# Mutating a nanobody against 6-phosphogluconate dehydrogenase

The target is the NAD(+)-dependent, decarboxylating 6-phosphogluconate dehydrogenase (gndA) of Haloferax volcanii.

Target sequence: MQLGVIGLGRMGRIVVDRVLDAGHEVVAFDLSAEAVAAAADAGAEPADSVADLVDRLGDDKRIWLMVPAGDAVDATLDDLDPHLDGDDVVVDGGNSHFEESVRRAEACSAAYLDCGTSGGPAGAELGFSLMVGGPQWAYDELTPVFDAVATGPDGHGHMGDSGSGHYVKMVHNGVEYALMQAYGEGFELLAEGRYDLDLESVAKTWNNGAVIRSWLLELCEEAFREEGSDLGDVDDHVAGGSTGTWTVQEALEQEVPVPLIYQSLAERFGSRADDRFSRRLANRLRYGFGRHEVARKDD

Starting nanobody, numbered sequentially along the chain: QVQLVETGGGLVQPGGSLRLSCTASGFTFSKYAMNWVRQAPGKGLEWLSLISWSGGSTYYADSVKGRFTISRDNAKNTLYLQMNSLQPDDTAVYFCARTTYKENPETGYETYSFDYWGQGTQVTVSS

Here is the predicted structure of the unmutated complex.
Amino acid sequence: MQLGVIGLGRMGRIVVDRVLDAGHEVVAFDLSAEAVAAAADAGAEPADSVADLVDRLGDDKRIWLMVPAGDAVDATLDDLDPHLDGDDVVVDGGNSHFEESVRRAEACSAAYLDCGTSGGPAGAELGFSLMVGGPQWAYDELTPVFDAVATGPDGHGHMGDSGSGHYVKMVHNGVEYALMQAYGEGFELLAEGRYDLDLESVAKTWNNGAVIRSWLLELCEEAFREEGSDLGDVDDHVAGGSTGTWTVQEALEQEVPVPLIYQSLAERFGSRADDRFSRRLANRLRYGFGRHEVARKDD
Amino acid sequence: QVQLVETGGGLVQPGGSLRLSCTASGFTFSKYAMNWVRQAPGKGLEWLSLISWSGGSTYYADSVKGRFTISRDNAKNTLYLQMNSLQPDDTAVYFCARTTYKENPETGYETYSFDYWGQGTQVTVSS
């Protein structure tokens, strides 16, 4: 089939390359002329603008968005919408909050699929895991494209109504935070415990038959191989947290307890602070109640 | 070395018009999307408009939509902002900025960012 692709960053280029490799046709546009030229070198038809991309597509347009979350998605949809009708399909493969995807689905003249995309840059070789929300007929129509972009026929699925794709992806990222924290704590105990261990060897052994095997654990093995068991000069400041925050907010609104996900997010926030007011107060209170000596900052 | 130089600022009465220019050098101008951003006194940065590398796609913040028009002349390496119906709250330093991608290393998704900025040109709307 013919697919328009708007947004040719690293993830968008993986979509283009995989769809072309499956024998489909791609019309590609990006705000970077260099990105468009690179996609054209790979076999895509270049477009000069969103309007030009739409003009090169036939009736029943199929368009995949891989633009940054936020205002860029809305701006792109505003540019597209005068050219769209109810027989067209737009896929948002970006990292939007699910409520934005619901709003966009309601406003869009085309059928709108919110597509949570997992696998990161490894999707070039392995394909992605795709979690798709929106109208069933639109999902079914794009099955050949999802087959090309995903790891295989089981690597994509229709999650449910509009917003469910980005919702399921959000929750996946919340679970990922908790798993990363759990692996981190386990390896820290091993590293600081009573035995002198080769943590690459531990991770390798665990990932070959143990119940906690995972892709995350494979990445632990790689990290210890590359950095050593002491992790070299890797910093303990952990950035990010937006999707984990969204997961906790949704859990609070639905009154669903997610204590492990919440605690993992709190540990990330804590990693960014060196001088905690709460700890300073707790120390001072020990003097006020028990007359314990209080450590001062200049020590 | 990348340079962006804004001109065309000045004093204008409410309801008036100005045309800002941004001359680019040190890179292939026609390969990049370009932006206008402003900073009012005591305020943060406010994104106003973006134009694609070819000029074929333009985007505007709601605060300026319908009043401001972004354009470019790739043969002259120049970005423009036509500002109409100016009001006192349009008083700011106006910057042109070049679009780049910034990748989130955890997710692999990119965001748009600005890697080079001009020095800015002052626009004052006052009777």

All structures and outcomes here are predictions from a model, untested by experiment.

## Thr99→Ile + Glu110→Asp

Problem: Rate Thr99→Ile + Glu110→Asp, both in the binder's CDR3: helps, hurts, or neutral?

Solution: Neutral, by prediction, so the starting nanobody remains the working design. Neither Thr99 nor Ile99 holds a contact with the target. The shorter Asp110 keeps glutamate's charge, its packing against target Gly9 and Arg10, and its hydrogen bond to the Arg10 backbone, which may be why little changes.

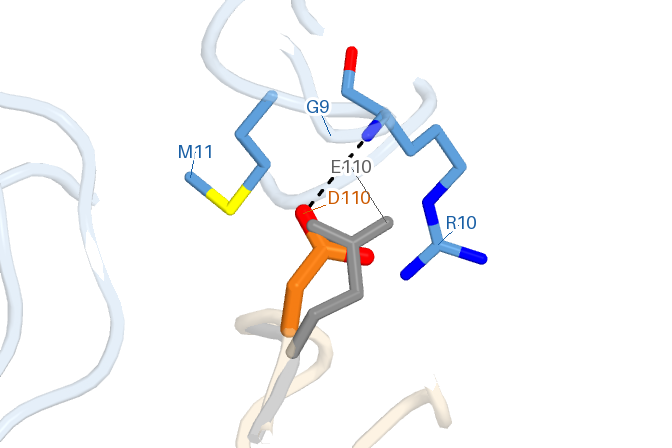
Glu110→Asp, with the old side chain gray, the new one orange, and target Gly9, Arg10 and Met11 blue. The close-ups each come from a single predicted structure, whose polar contacts are dashed; some don't hold up in repeat predictions, and the text doesn't count them.

## Thr107→Gln + Glu110→Ser + Thr111→Arg

Problem: Can you tell whether Thr107→Gln + Glu110→Ser + Thr111→Arg, in CDR3, damages the interface?

Solution: Yes, predicted binding suffers, and the variant is dropped. Ser110 gives up the hydrogen bond to target Arg10. Position 107, previously out of contact, only grazes the target, while Arg111 rests against target Pro68, which threonine merely brushed. This variant alone cannot show which mutation is responsible.

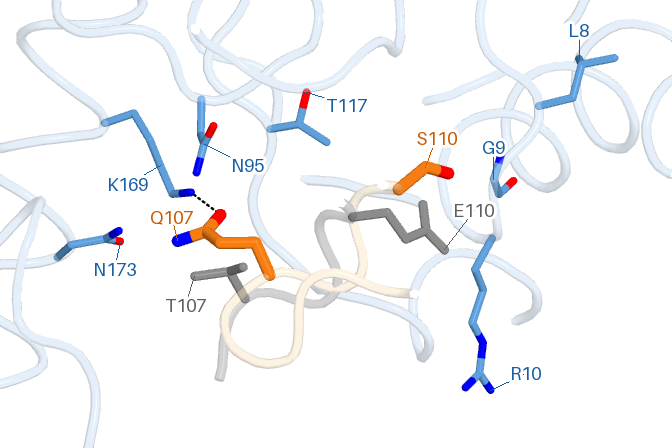
Glu110→Ser and Thr107→Gln, with target Gly9, Arg10, Asn95, Lys169 and Asn173.

## Leu50→Arg + Glu110→Thr + Ser113→Thr

Problem: You need a binder at least as good as the working design. Does Leu50→Arg + Glu110→Thr + Ser113→Thr clear that bar?

Solution: Yes, it is predicted to match it, but does not replace it. In CDR2, Arg50 lies against target Leu31 as leucine did, while position 113 in CDR3 stays out of contact. Thr110 loses the bond to target Arg10, and binder Tyr59 its bond to target Asp79. A new salt bridge from binder Lys65 to target Asp78 may partly compensate.

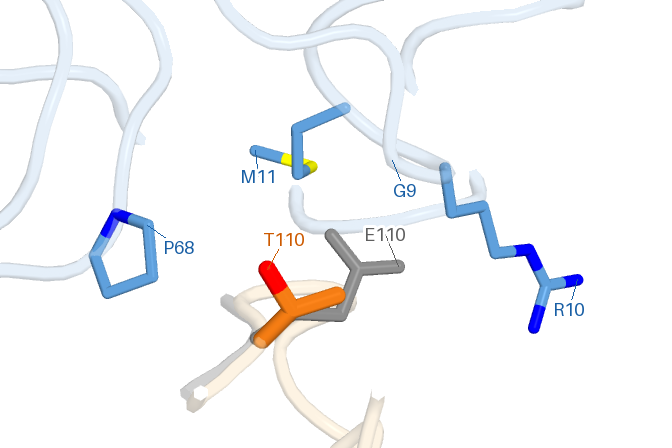
Glu110→Thr, with target Gly9, Arg10 and Pro68.

## Leu50→Arg + Tyr101→Trp + Glu110→Ser

Problem: Could you say whether Leu50→Arg + Tyr101→Trp + Glu110→Ser improves affinity?

Solution: No, computed affinity probably drops, and the working design stands. In CDR3, Tyr101 hydrogen-bonds to target Asp30, whereas the bulkier tryptophan finds no lasting contact. Arg50 still meets target Leu31, Ser110 only skims target Pro68, and binder Tyr109 loses its packing against target Met66. The loop may be sitting less snugly.

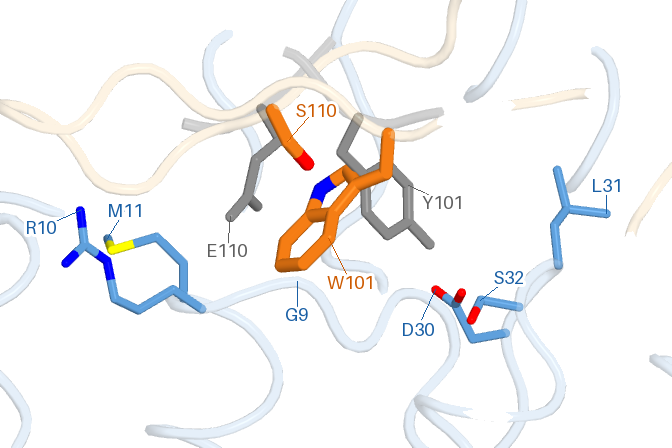
Glu110→Ser and Tyr101→Trp, with target Gly9, Arg10, Asp30 and Ser32.

## Glu110→Ser

Problem: Would Glu110→Ser alone bind less well than the working design?

Solution: No, it is predicted to bind better and becomes the working design. Serine trades glutamate's contacts with target Gly9 and Arg10 for a light touch on Pro68, while binder Tyr101 gains packing against target Asp30. The contacts do not fully explain the gain, but glutamate appears dispensable. The earlier setbacks containing Ser110 therefore probably stem from the accompanying mutations.

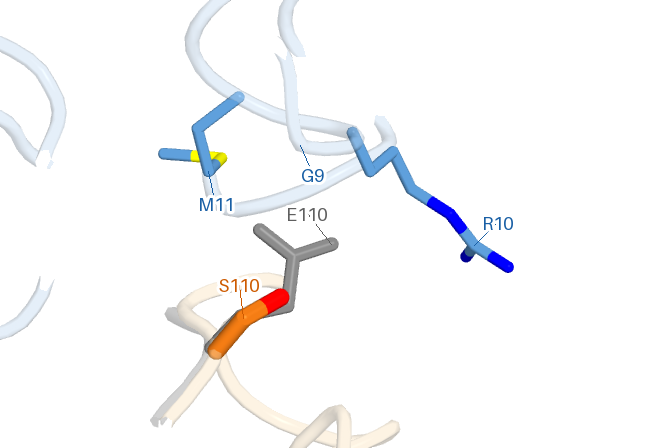
Glu110→Ser, with target Gly9, Arg10 and Met11.

## Lys31→Gln + Ser110→Trp

Problem: Does Lys31→Gln + Ser110→Trp help, hurt, or make no difference?

Solution: It hurts predicted binding and is set aside. In CDR1, Gln31 keeps lysine's packing and backbone-to-backbone hydrogen bond with target Ala33. Trp110 reaches target Gly9, but binder Tyr101 shifts its packing from target Asp30 to Ser32, and binder Tyr112 comes away from target Ala72. The large indole may be displacing its neighbours.

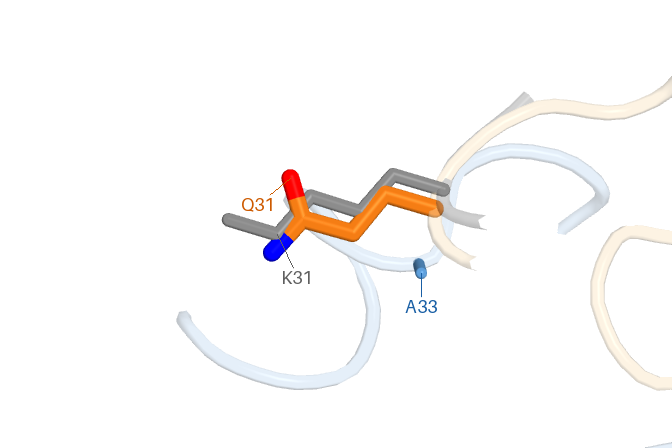
Lys31→Gln, with target Ala33.

## Leu50→Arg + Glu106→Tyr + Tyr116→Ser

Problem: Would you expect Leu50→Arg + Glu106→Tyr + Tyr116→Ser to damage the interface?

Solution: Yes, modelled binding suffers, so nothing is kept. In CDR3, Tyr106 hydrogen-bonds to target Glu176, where glutamate only brushed target Pro121, and position 116 remains out of contact. However, Arg50 retains little of leucine's contact with target Leu31, and binder Tyr59 loses its bond to target Asp79. These losses may outweigh the new bond.

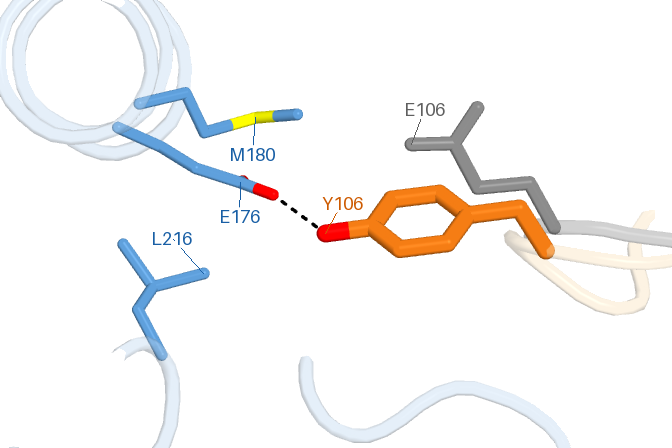
Glu106→Tyr, with target Glu176, Met180 and Leu216.

## Leu50→Arg + Glu106→Trp + Tyr116→Ser

Problem: Is Leu50→Arg + Glu106→Trp + Tyr116→Ser at least as good as the working design?

Solution: No, it is predicted to fall slightly short and is not adopted. Trp106 bonds to target Glu176 and also lies against the hydrophobic Met180, Leu216 and Leu219. Arg50 keeps its packing with target Leu31, but binder Tyr59 again loses its bond to target Asp79. Only position 106 differs from the previous variant, suggesting that tryptophan suits this patch better than tyrosine.

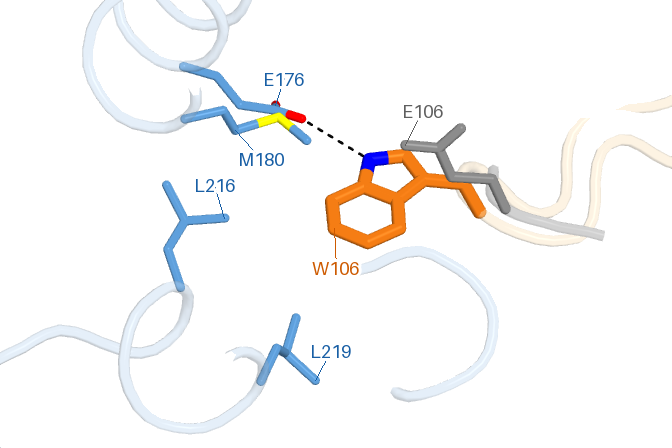
Glu106→Trp, with target Glu176, Met180, Leu216 and Leu219.

## Leu50→Arg + Thr111→Tyr + Tyr116→Ser

Problem: Does Leu50→Arg + Thr111→Tyr + Tyr116→Ser improve affinity for the target?

Solution: No, predicted affinity drops, leaving the working design unchanged. Tyr111 grazes target Pro68 just as threonine did, and Ser116 adds no contact. Position 50 loosens its hold on target Leu31, plausibly because charged arginine is a poorer partner than leucine for a hydrophobic side chain.

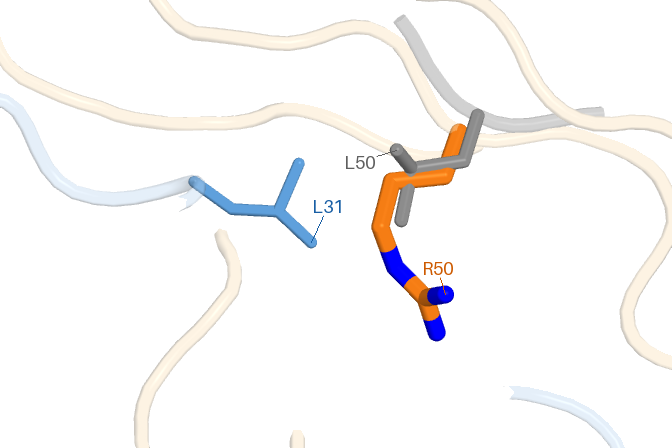
Leu50→Arg, with target Leu31.

## Lys102→Thr + Ser110→Val

Problem: Would the Lys102→Thr + Ser110→Val variant bind less well than the working design?

Solution: No, it is expected to bind better, and both CDR3 mutations carry forward. Val110 settles against target Pro68, which serine hardly reached, while position 102 has no stable contact before or after. A small hydrophobic group meeting the proline ring is a plausible cause, although valine is not tested alone.

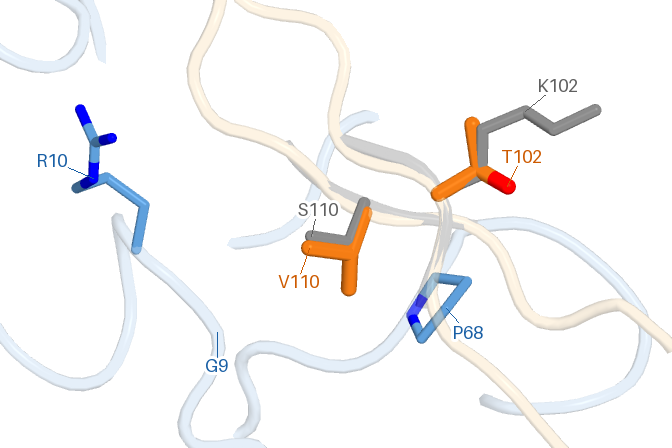
Ser110→Val and Lys102→Thr, with target Gly9, Arg10 and Pro68.

## Ser57→His + Tyr109→Ile + Val110→Met

Problem: Rate Ser57→His + Tyr109→Ile + Val110→Met: helpful, harmful, or neutral?

Solution: Very harmful, by prediction, and the variant is discarded. The model cannot place this binder reliably, so only the old contacts offer clues. Ser57, in CDR2, hydrogen-bonds to target Asp79 and the Val50 backbone, where histidine may not fit. Tyr109 nestles among target Met11, Met66, Gly94 and Asn95 and bonds to the Gly93 backbone, and isoleucine has neither its ring nor its hydroxyl. Met110 might also disturb the packing at target Pro68.

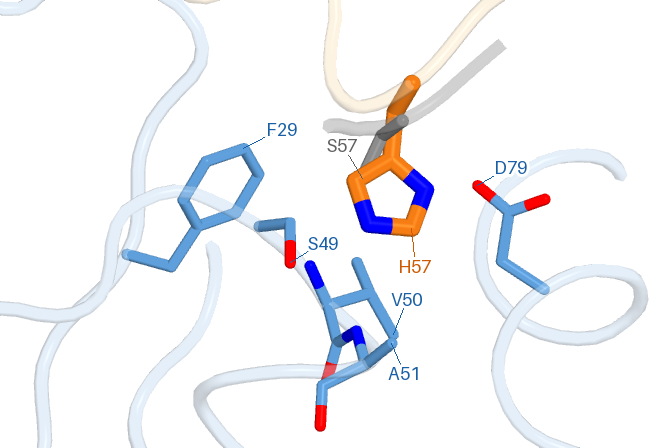
Ser57→His, with target Ser49, Val50 and Asp79.

## Tyr101→Arg + Thr102→Lys

Problem: Can you tell whether Tyr101→Arg + Thr102→Lys damages the interface?

Solution: Yes, computed binding suffers, and the working design stays. Arg101 replaces tyrosine's contacts at target Asp30 and Ser32 with a salt bridge to Asp30 and a bond to the Leu8 backbone. Position 102 remains out of contact. Elsewhere, binder Lys31 loses its backbone bond to target Ala33, and binder Tyr109 and Tyr112 lose some packing. Accommodating the salt bridge may cost more than it returns.

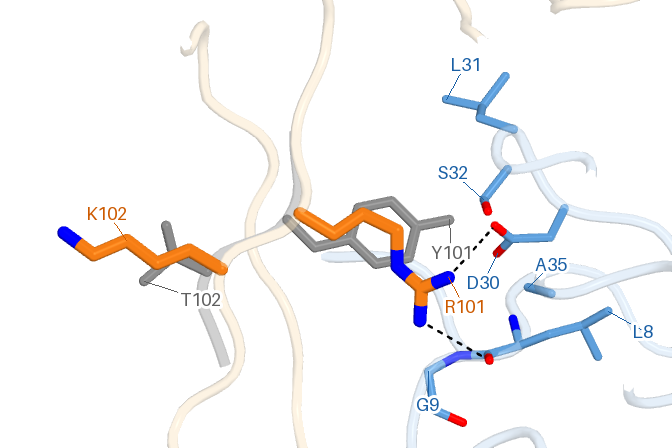
Tyr101→Arg and Thr102→Lys, with target Leu8, Asp30 and Ser32.

## Thr99→Leu + Thr102→Lys + Glu106→Asp + Ser113→Thr + Tyr116→Val

Problem: The working design sets the bar. Does Thr99→Leu + Thr102→Lys + Glu106→Asp + Ser113→Thr + Tyr116→Val clear it?

Solution: Yes, it is predicted to surpass it slightly and becomes the working design. Unlike threonine, Leu99 reaches target Leu31, adding hydrophobic contact. Asp106 only skims target Gly120 and Pro121, and positions 102, 113 and 116 stay off the interface. Leu99 offers the simplest explanation, but its effect is not isolated.

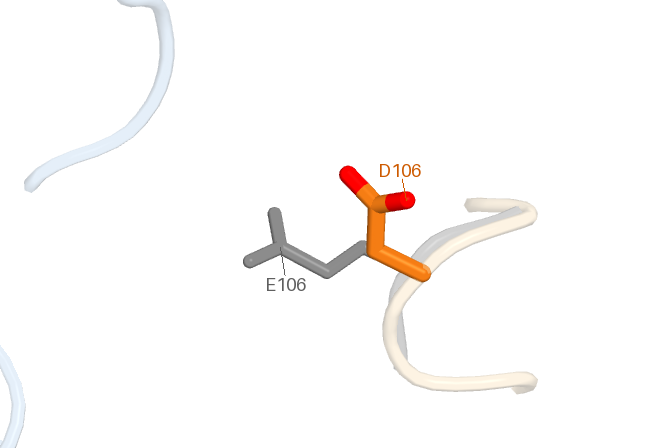
Glu106→Asp, with no target residue near enough to be drawn.

## Tyr101→Asn

Problem: Could you say whether Tyr101→Asn improves affinity?

Solution: No, predicted affinity is steady, and Tyr101 is retained. Asparagine gives up tyrosine's hydrogen bond and packing, keeping only a faint contact with target Asp30. The contacts do not explain this tolerance. It suggests that the tryptophan and arginine variants suffer from something other than losing tyrosine's bond.

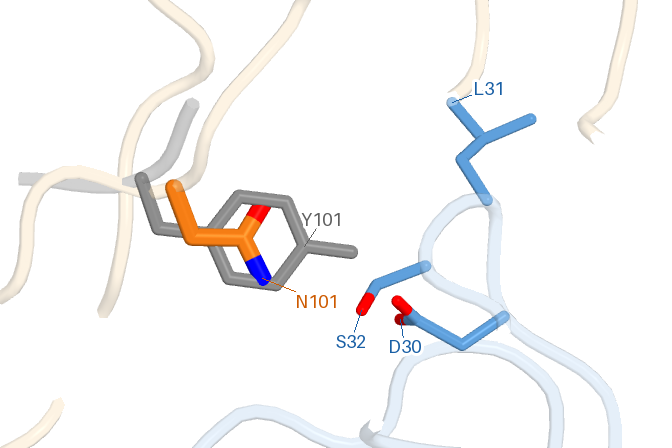
Tyr101→Asn, with target Asp30, Leu31 and Ser32.

## Asp106→Trp + Val110→Arg

Problem: Would Asp106→Trp + Val110→Arg bind less well than the working design?

Solution: No, it is predicted to bind about as well, and the working design stands. Trp106 gains a bond to target Glu176 and packing against Leu216 and Leu219. Arg110 leaves target Pro68 for Gly9 and a salt bridge with Asp30, while binder Tyr101 loses its packing against that aspartate. Gains and losses may cancel.

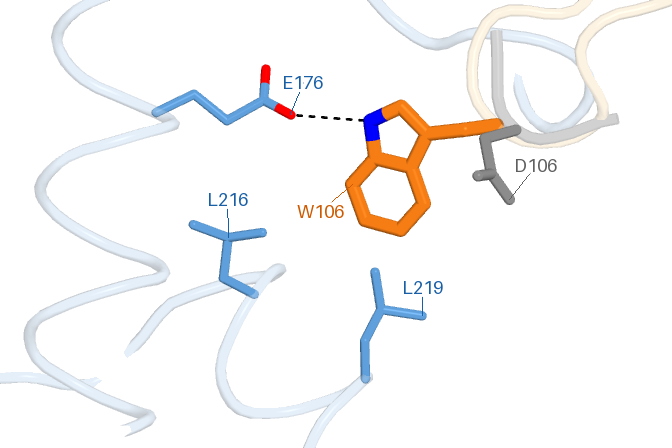
Asp106→Trp, with target Glu176, Leu216 and Leu219.

## The resulting design

The best design carries Thr99→Leu + Glu106→Asp + Glu110→Val + Ser113→Thr + Tyr116→Val. It is predicted to bind far better than the starting nanobody, with a confidently modelled interface.

Final sequence: QVQLVETGGGLVQPGGSLRLSCTASGFTFSKYAMNWVRQAPGKGLEWLSLISWSGGSTYYADSVKGRFTISRDNAKNTLYLQMNSLQPDDTAVYFCARLTYKENPDTGYVTYTFDVWGQGTQVTVSS

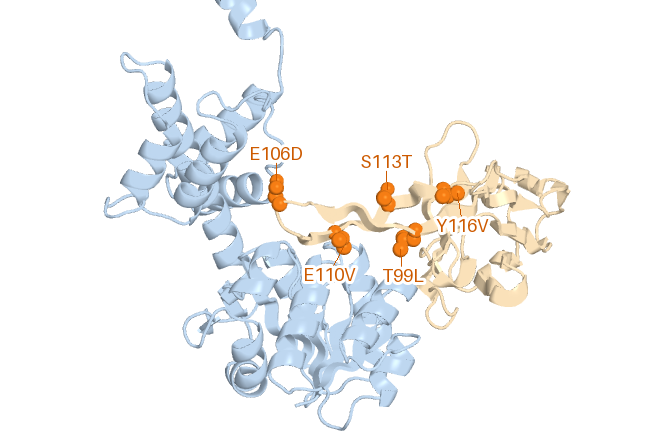
The final complex, with the target pale blue, the binder pale orange, and side chains that differ from the start as orange spheres.

## What this target wants

The predictions favor hydrophobic and aromatic side chains around target Leu31, supplied by binder Leu50, Trp53, Leu99 and Tyr112. They also favor keeping the small, polar Ser57 near target Asp79 and the aromatic Tyr109 near target Met11 and Met66, although these two are only ever replaced together. Binder Lys31, Ser54 and Tyr59 add hydrogen bonds, and Glu103 forms a salt bridge with target Arg10.

At binder position 110, the predictions favor a small uncharged residue, with serine improving on glutamate and valine present in the best design. Position 101 accepts tyrosine or asparagine. Aromatic residues at 106 reach an extra patch, but no variant containing one comes out ahead.

On evidence from combined mutations only, the predictions argue against arginine at 50, arginine or probably tryptophan at 101, and tryptophan at 110. They tend not to reward a new hydrogen bond or salt bridge that comes at the expense of existing contacts.